# Substitutions in a minibinder modelled against ribonuclease H

## The starting design

The starting design was a 63-residue helical minibinder directed at ribonuclease H from Planctomycetota, an enzyme that cleaves the RNA strand of RNA–DNA hybrids. All structures were models, and every effect on binding described here was computed rather than measured.

Target sequence: MPKPDFKLFTDGGASPNPGPGGWAFILASADGQMSEHFGGEPDSTNNRMEMTAVIRGFEAALAASEGGKPALELIADSKYVLQGLQDWMPGWKKRGWMKAGKPAKPVLNVDLWKQLDVLSQQLDLTFTWVRGHTGHLGNERCDELVKDGIRSVGGTVASER

Starting design: SLAAVRRLEAYLRRLLAAGDREGYREVMQDLLWNAGDPYSEPFRSRAEWLRDGRYSDRDFPDQ

Modelled complex:
């Protein structure tokens, strides 16, 4: 695989789901830079927090970019987000953000998918899935940061007991 | 190996606890950028995930 300009590690969740949510990302660049970020929302879902992490990470990569269409490897444990970006969005856009089927139903989280659509067009993306909670360094660190995000909005996580 | 990963994670935690933000950043970036990851794989379609046998519809929750 060609070397990317950025590697982006993301995670997100809500505890309970739905409920207080946290998102996190780690952005690493080919020039040796690395940063960690997290935030929270008091009333969200697992999938919305996973998407928010990617949105904020894409924004950070574009802000750090020297222009052009930077190559970014997205590393995540959310098949929902990865499948949406890679497989589902082209069809959703053609159908006016409606899922295929009878009857056609609106795409969930369309507000966030539209943001991802705009951002993804500015990036040369590749996708890497990791299984969560299996010792992957970037994923494990993002999971810790997500817990900080949940706590920041008054949520509780298992380690509080 | 996983044992090596655990030792590096412990080292990274010690750097954070010591307030050595620059040391943490340098080591973490190097590991994330250069180290292989035995748990990662290229993304596959949902049908490919299901055929793999290590995955199920529960890995694709509908929110």
């Amino acid at each position: 695989m060609p070397k990317p300009d950025f590697k982006l590690f993301t995670d997100g969740g809500a505890s309970p789901n739905p409920g207080p949510g946290g998102w996190a990302f780690i952005l690493a660049s080919a020039d040796g830079q690395m940063s960690e970020h997290f935030g929270g929302e008091p009333d969200s879902t697992n999938n919305r927090m996973e998407m928010t992490a990617v949105i904020r990470g894409f924004e950070a990569a574009l802000a750090a970019s020297e222009g052009g269409k930077p190559a970014l490897e997205l590393i995540a444990d959310s098949k929902y987000v990865l499948q949406g970006l890679q497989d589902w969005m082209p069809g959703w856009k053609k159908r006016g953000w409606m899922k295929a089927g009878k009857p056609a139903k609106p795409v969930l989280n369309v507000d966030l998918w539209k943001q991802l659509d705009v951002l993804s067009q500015q990036l040369d993306l590749t996708f890497t899935w990791v299984r969560g909670h299996t010792g992957h360094l970037g994923n494990e660190r993002c999971d810790e940061l997500v817990k900080d995000g949940i706590r920041s909005v008054g949520g509780t996580v298992a380690s509080e007991r | 190996s996983l044992a090596a990963v655990r030792r590096l994670e412990a080292y990274l935690r010690r750097l954070l606890a010591a307030g050595d933000r620059e040391g943490y950043r340098e080591v973490m970036q190097d590991l994330l950028w250069n180290a292989g990851d035995p748990y990662s794989e290229p993304f596959r379609s949902r049908a490919e995930w299901l055929r793999d046998g290590r995955y199920s519809d529960r890995d694709f929750p509908d929110q």

The binder's second helix lay across the target's strands and a neighbouring helix, with Y24, R25, M28, Q29, L31, L32 and W33 facing a surface that included target F9, M34, E36, L137 and R141. The following loop met target T134 to H136, and later binder residues reached around target K79 and W129. Each mutant was made from, and compared with, the working design, the best obtained up to that point.

## D62P

D62P left predicted affinity essentially unchanged. In the binder's tail, aspartate had no steady partner, and proline only grazed target Y80 and W88. A new backbone hydrogen bond between binder R46 and target D87 brought no evident benefit, and the starting design was retained.

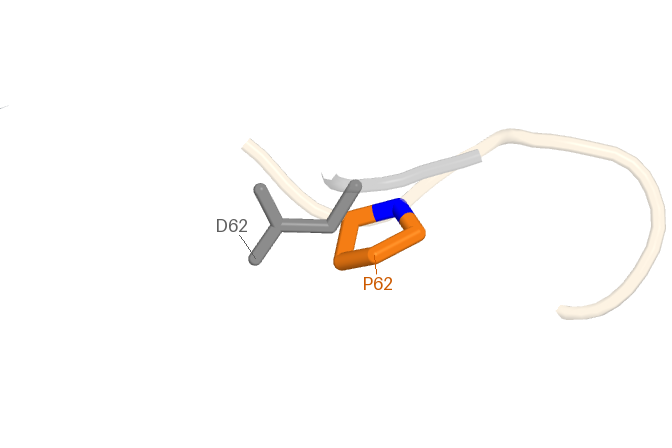
D62P, with the old binder laid onto the new pose and no target residue near enough to draw; close-ups show old side chains in gray, new ones in orange and target residues in blue. Dashes in these pictures mark polar contacts in a single prediction; the discussion ignores those that don't recur across predictions.

## Q29W

Q29W increased predicted affinity. Glutamine in the second helix had packed against target G32 and M34 and hydrogen-bonded to the backbone of target S29. Tryptophan preserved these interactions and also reached target A28. Its broad ring probably covered this patch of small residues more fully, even though binder Y39 and W49 lost contacts with target T134 and W129, respectively. This mutant became the working design.

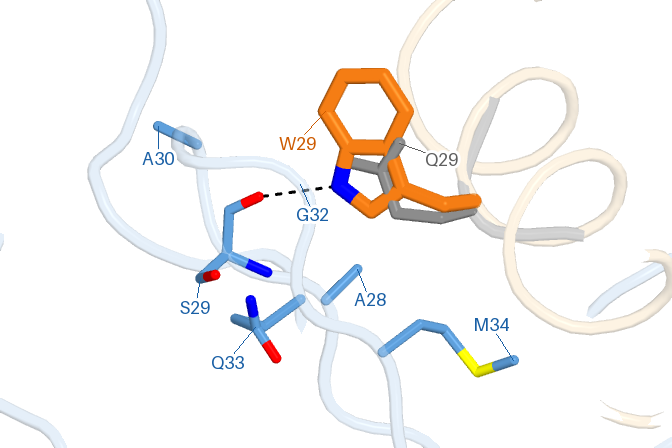
Q29W beside target A28, S29, G32 and M34.

## L32F

The L32F mutant scored below the working design. Leucine in the second helix had rested on target F9 and L137, whereas phenylalanine yielded no reliable pose. The larger, rigid ring may have been difficult to accommodate, despite being hydrophobic, and leucine was kept.

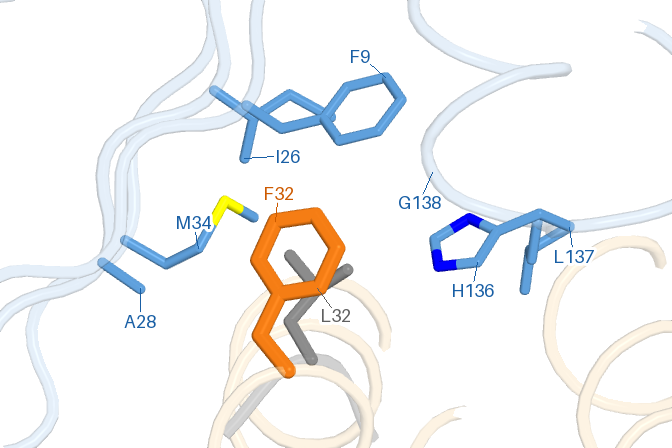
L32F near target F9, I26, M34 and L137.

## S45A and Q63R

Together, S45A and Q63R scored level with the working design. Neither position 45, in the third helix, nor position 63, at the chain's end, held a steady target contact before or after substitution. Neither change was adopted.

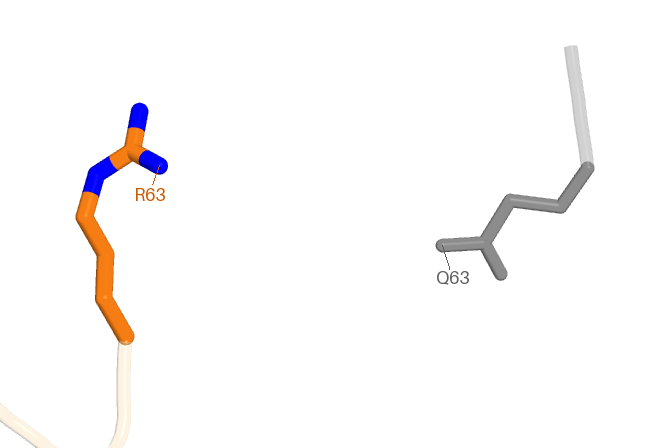
Q63R, with the old binder laid onto the new pose and no target residue within drawing range.

## L32P

With L32P, predicted affinity decreased sharply. No dependable pose replaced the one in which leucine met target F9 and L137. Proline lacks a backbone amide hydrogen and has a short, constrained side chain, so it probably disturbed the helix as well as removing hydrophobic packing. It was rejected.

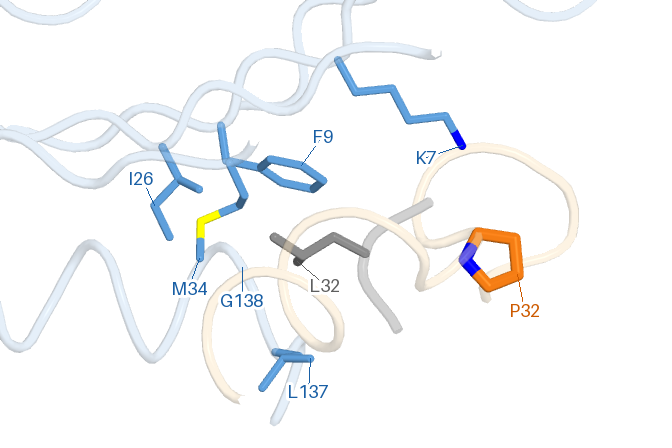
L32P laid onto the earlier design's pose, near target F9, I26 and L137.

## D62P in the Q29W background

Introduced alongside W29, D62P scored above the working design. Neither aspartate nor proline at this position touched the target steadily, although binder V5 now packed against target G135. The local contacts did not explain the gain, and the earlier neutral result suggested that it depended on context. P62 was carried forward with W29.

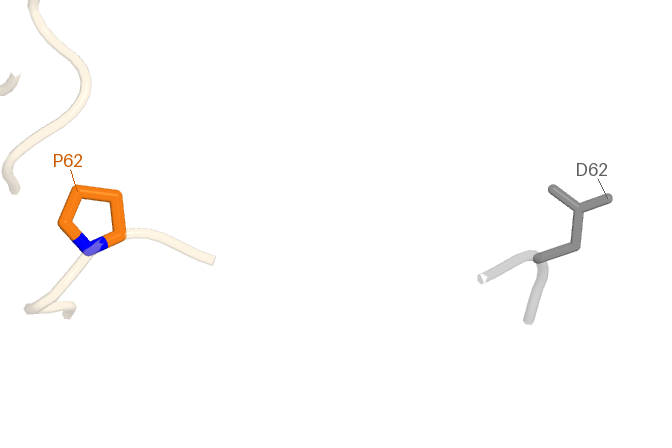
D62P, with the old binder laid onto the new pose and no target residue close enough to show.

## Y24R

A large decrease in predicted affinity followed Y24R. Tyrosine in the second helix had packed against target M34 and E36 while hydrogen-bonding to target E36 and R141. Arginine kept no steady contact, the pose shifted, and binder M28 lost target R141. A flexible positive side chain apparently could not replace a ring presenting a hydroxyl to both charged partners. Tyrosine was retained.

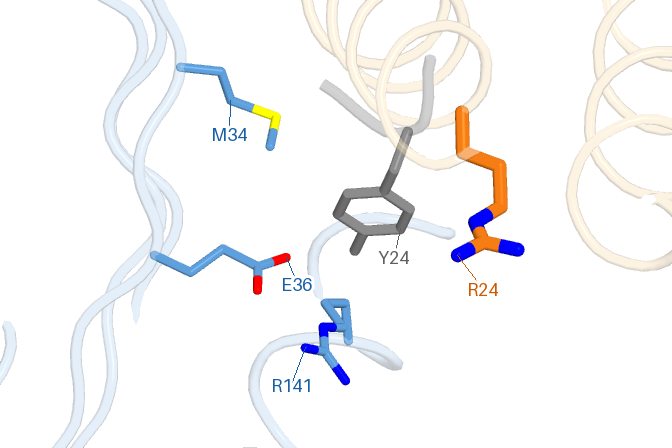
Y24R beside target M34, E36 and R141.

## W33T

The W33T mutant scored far below the working design. At the end of the second helix, tryptophan had contacted target P4, F6, K7, A28, S29 and A30, and its backbone had hydrogen-bonded to target K7. Threonine gave no trustworthy pose, plausibly because it was too small to span this surface, and was discarded.

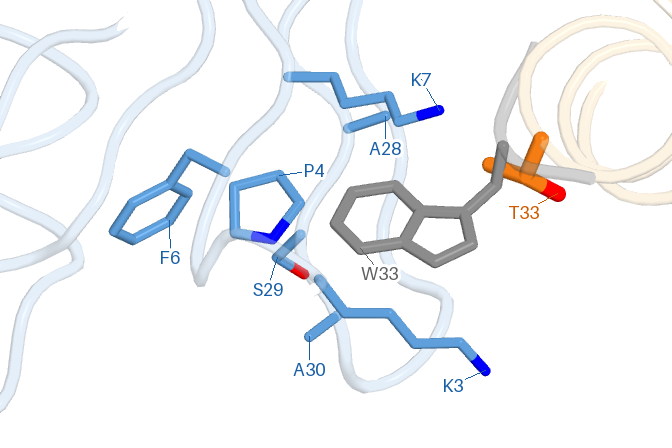
W33T among target P4, F6, K7, A28, S29 and A30.

## Y24S and R25L

Combining Y24S with R25L greatly decreased predicted affinity. Binder Y24 had bridged target E36 and R141, and both original residues had packed against target M34; the mutant could not be placed with confidence. Serine retained a hydroxyl but presumably lacked tyrosine's reach and packing surface. Its effect could not be separated from that of leucine, and both were dropped.

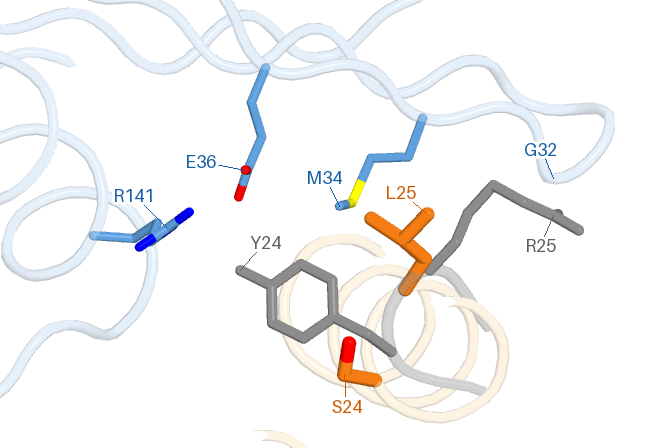
Y24S and R25L near target G32, M34, E36 and R141.

## E9I

Predicted affinity decreased with E9I. Glutamate in the first helix had packed against target L137 while lying close to the like charge of target E140. Isoleucine removed that apparent repulsion and touched target L137, E140 and R141, but the pose shifted and binder P38 left target G135 and H136. A purely hydrophobic group may have suited these charged neighbours poorly. The working design stood.

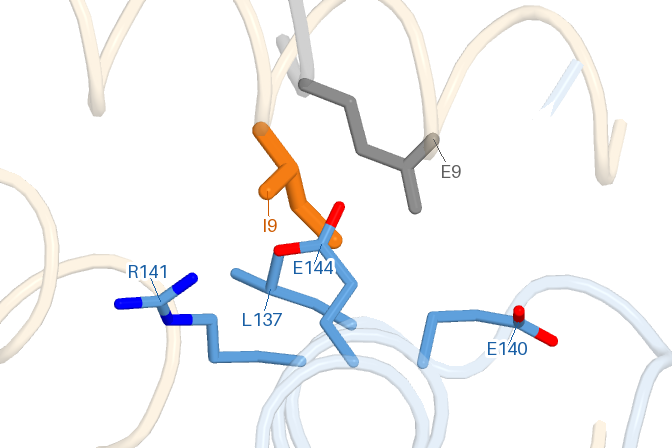
E9I beside target L137, E140, R141 and E144.

## L32Y and W33H

The pair L32Y and W33H scored far below the working design. Leucine had been packing against target F9, and tryptophan across the patch around target K7 and A28, but no reliable pose emerged after substitution. Enlarging the first residue and shrinking the second could each have contributed. Neither was kept.

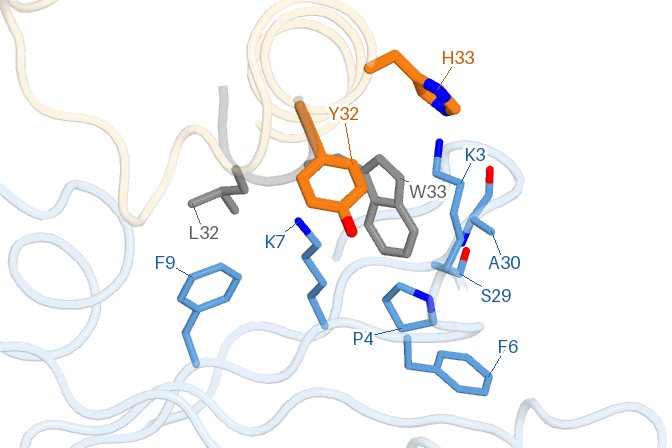
L32Y and W33H laid onto the earlier design's pose, near target P4, F6, K7, F9 and S29.

## V5N and W29L

Substituting V5N and W29L together produced a steep decrease in predicted affinity. In the first helix, asparagine exchanged valine's packing on target G135 for a hydrogen bond to its backbone. Leucine still touched target A28, G32 and M34 but could not make tryptophan's hydrogen bond to the backbone of target S29. The pose also shifted, separating binder P38 from target G135 and H136. The loss could not be assigned to either substitution alone, and both were rejected.

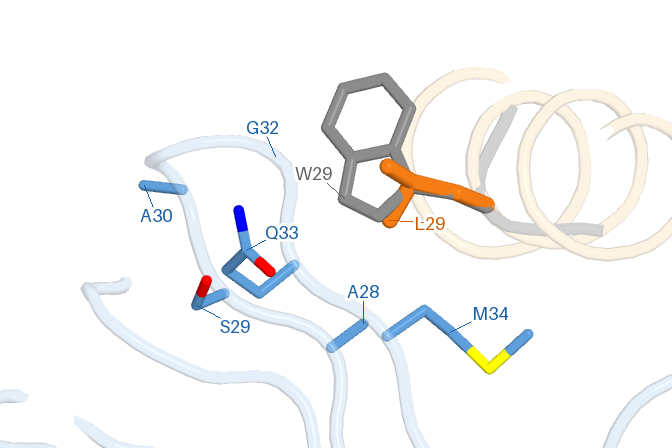
W29L beside target A28, S29, G32 and M34.

## Y24F

Y24F decreased predicted affinity substantially. Phenylalanine preserved the packing on target M34 and E36, but the hydrogen bonds to target E36 and R141 disappeared, as did the contact of binder V5 with target G135. Because only a hydroxyl had been removed, those hydrogen bonds appeared central to tyrosine's contribution. With the arginine and serine mutants, this suggested a need for a polar group held at the tip of a ring, and Y24 stayed.

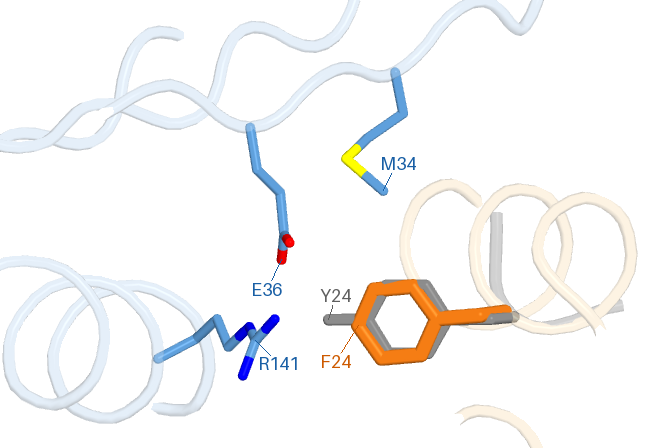
Y24F beside target M34, E36 and R141.

## M28F

M28F scored below the working design. Methionine in the second helix had contacted target M34, L137 and R141, and phenylalanine added target I26. However, the binder moved and its P38 lost target G135 and H136. The rigid ring perhaps gained local packing at the expense of the overall fit, so the more pliable methionine remained.

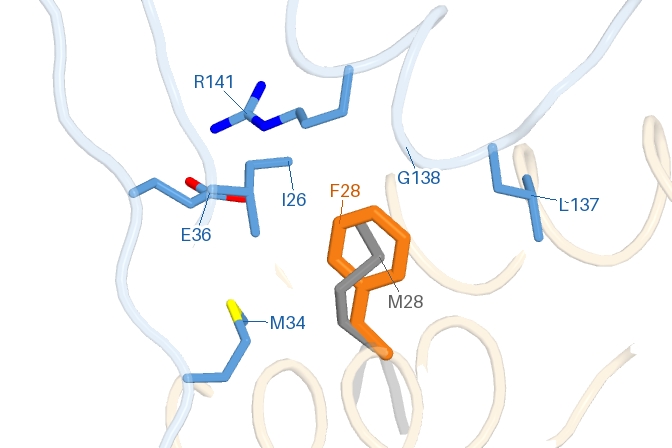
M28F among target I26, M34, L137 and R141.

## L2N

Predicted affinity also decreased with L2N. Leucine near the start of the first helix had only brushed target T134 and G135, and asparagine made no steady contact. Binder V5 and P38 both lost target G135, suggesting that leucine helped to seat its neighbours against this loop. The substitution was not adopted.

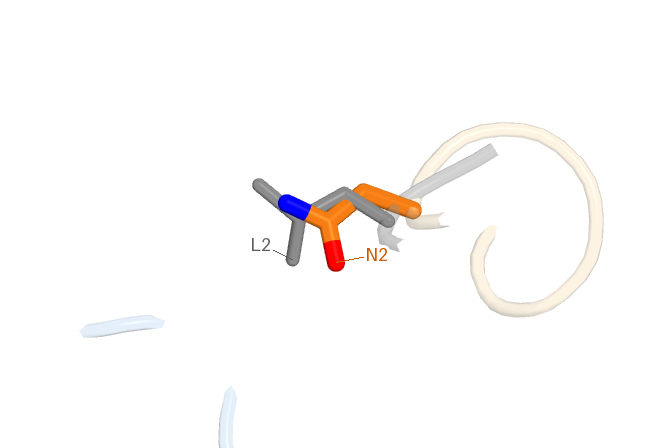
L2N, with the old binder laid onto the new pose and no target residue near enough to appear.

## D37E

The D37E mutant scored below the working design. Aspartate in the loop after the second helix had lain in marginal contact with target H136. The longer glutamate packed against it and hydrogen-bonded to the backbone of target L137, but the pose shifted, and binder V5 and P38 lost their contacts with the target loop. The new interactions apparently did not compensate, and aspartate was kept.

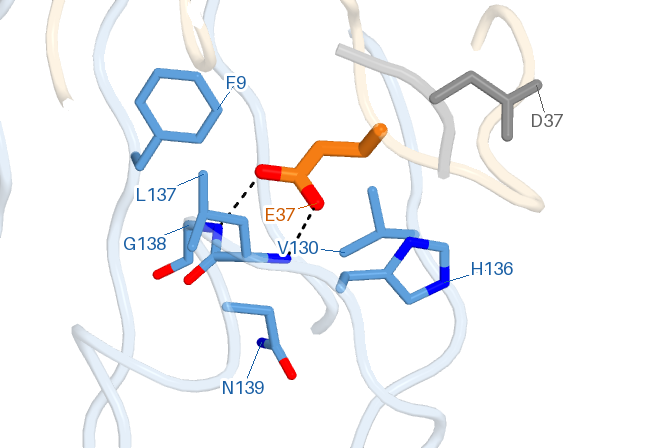
D37E near target V130, H136, L137 and G138.

## V5G

V5G decreased predicted affinity. Valine had packed against target G135, whereas glycine made no steady contact and may also have loosened the first helix. In the shifted pose, binder D37 hydrogen-bonded to target H136, but binder P38 again left target G135 and H136. Valine was retained.

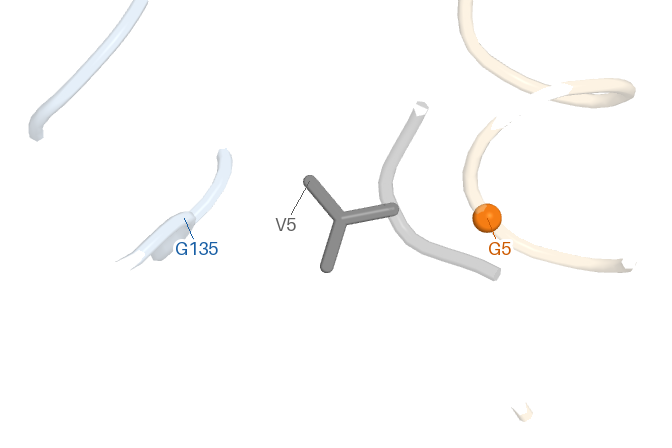
V5G beside target G135.

## E9Q and S45I

With E9Q and S45I together, predicted affinity increased. Glutamine maintained the packing on target L137 and replaced the like-charge encounter with target E140 by a hydrogen bond. Unlike the isoleucine tried at position 9, it removed the charge while remaining polar. Position 45 had no steady contact as either serine or isoleucine, making E9Q the likelier cause, although neither was tested alone. Both entered the working design.

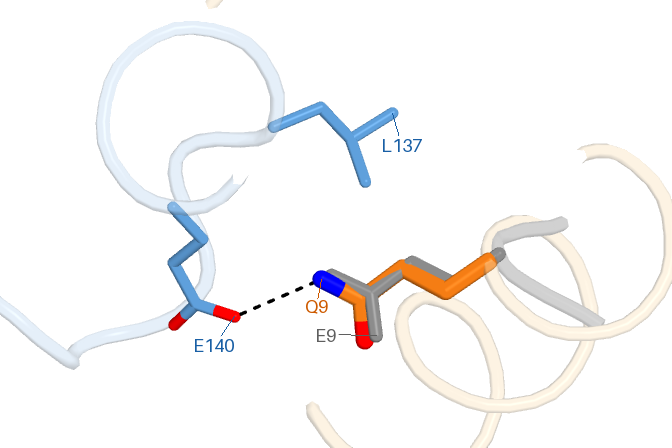
E9Q beside target L137 and E140.

## The final design

The best design carried E9Q, Q29W, S45I and D62P. It scored far above the starting design, and its interface was predicted with confidence.

Final design: SLAAVRRLQAYLRRLLAAGDREGYREVMWDLLWNAGDPYSEPFRIRAEWLRDGRYSDRDFPPQ

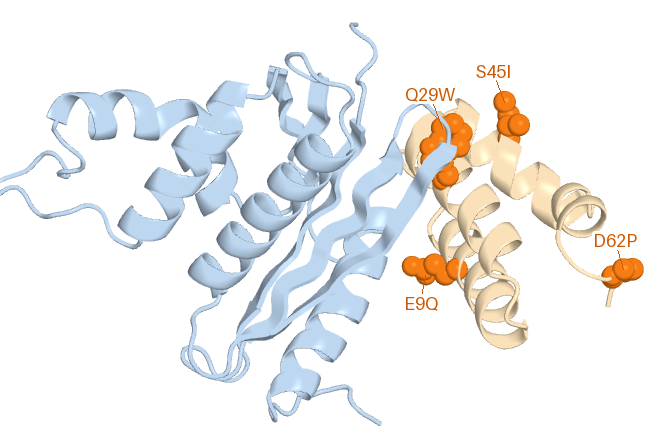
The final complex, with the target in pale blue, the binder in pale orange and side chains differing from the start as orange spheres.

The second helix still formed the core of the interface. Binder R6 now made a salt bridge with target E140, and binder F43 lay against target L137, having left its original site near target W129.

## What the target favored

The predictions favored a closely fitted second helix in the binder. Position 24 called for tyrosine, with its ring on target M34 and its hydroxyl between target E36 and R141. Tryptophan suited position 29, where it covered target A28, G32 and M34 and bonded to the backbone of target S29, and position 33, where it spanned the patch around target K7. Binder M28 and L32, against target M34 and F9 respectively, fared better than aromatic replacements.

At the edge of the site, the models favored hydrophobic residues at binder positions 2 and 5, the shorter aspartate at 37 and, less certainly, a neutral hydrogen-bonding residue at 9 facing target E140. They argued against proline at position 32, shrinking W33, removing the hydroxyl of Y24, and gaining local contacts at the cost of displacing binder P38 from target G135 and H136.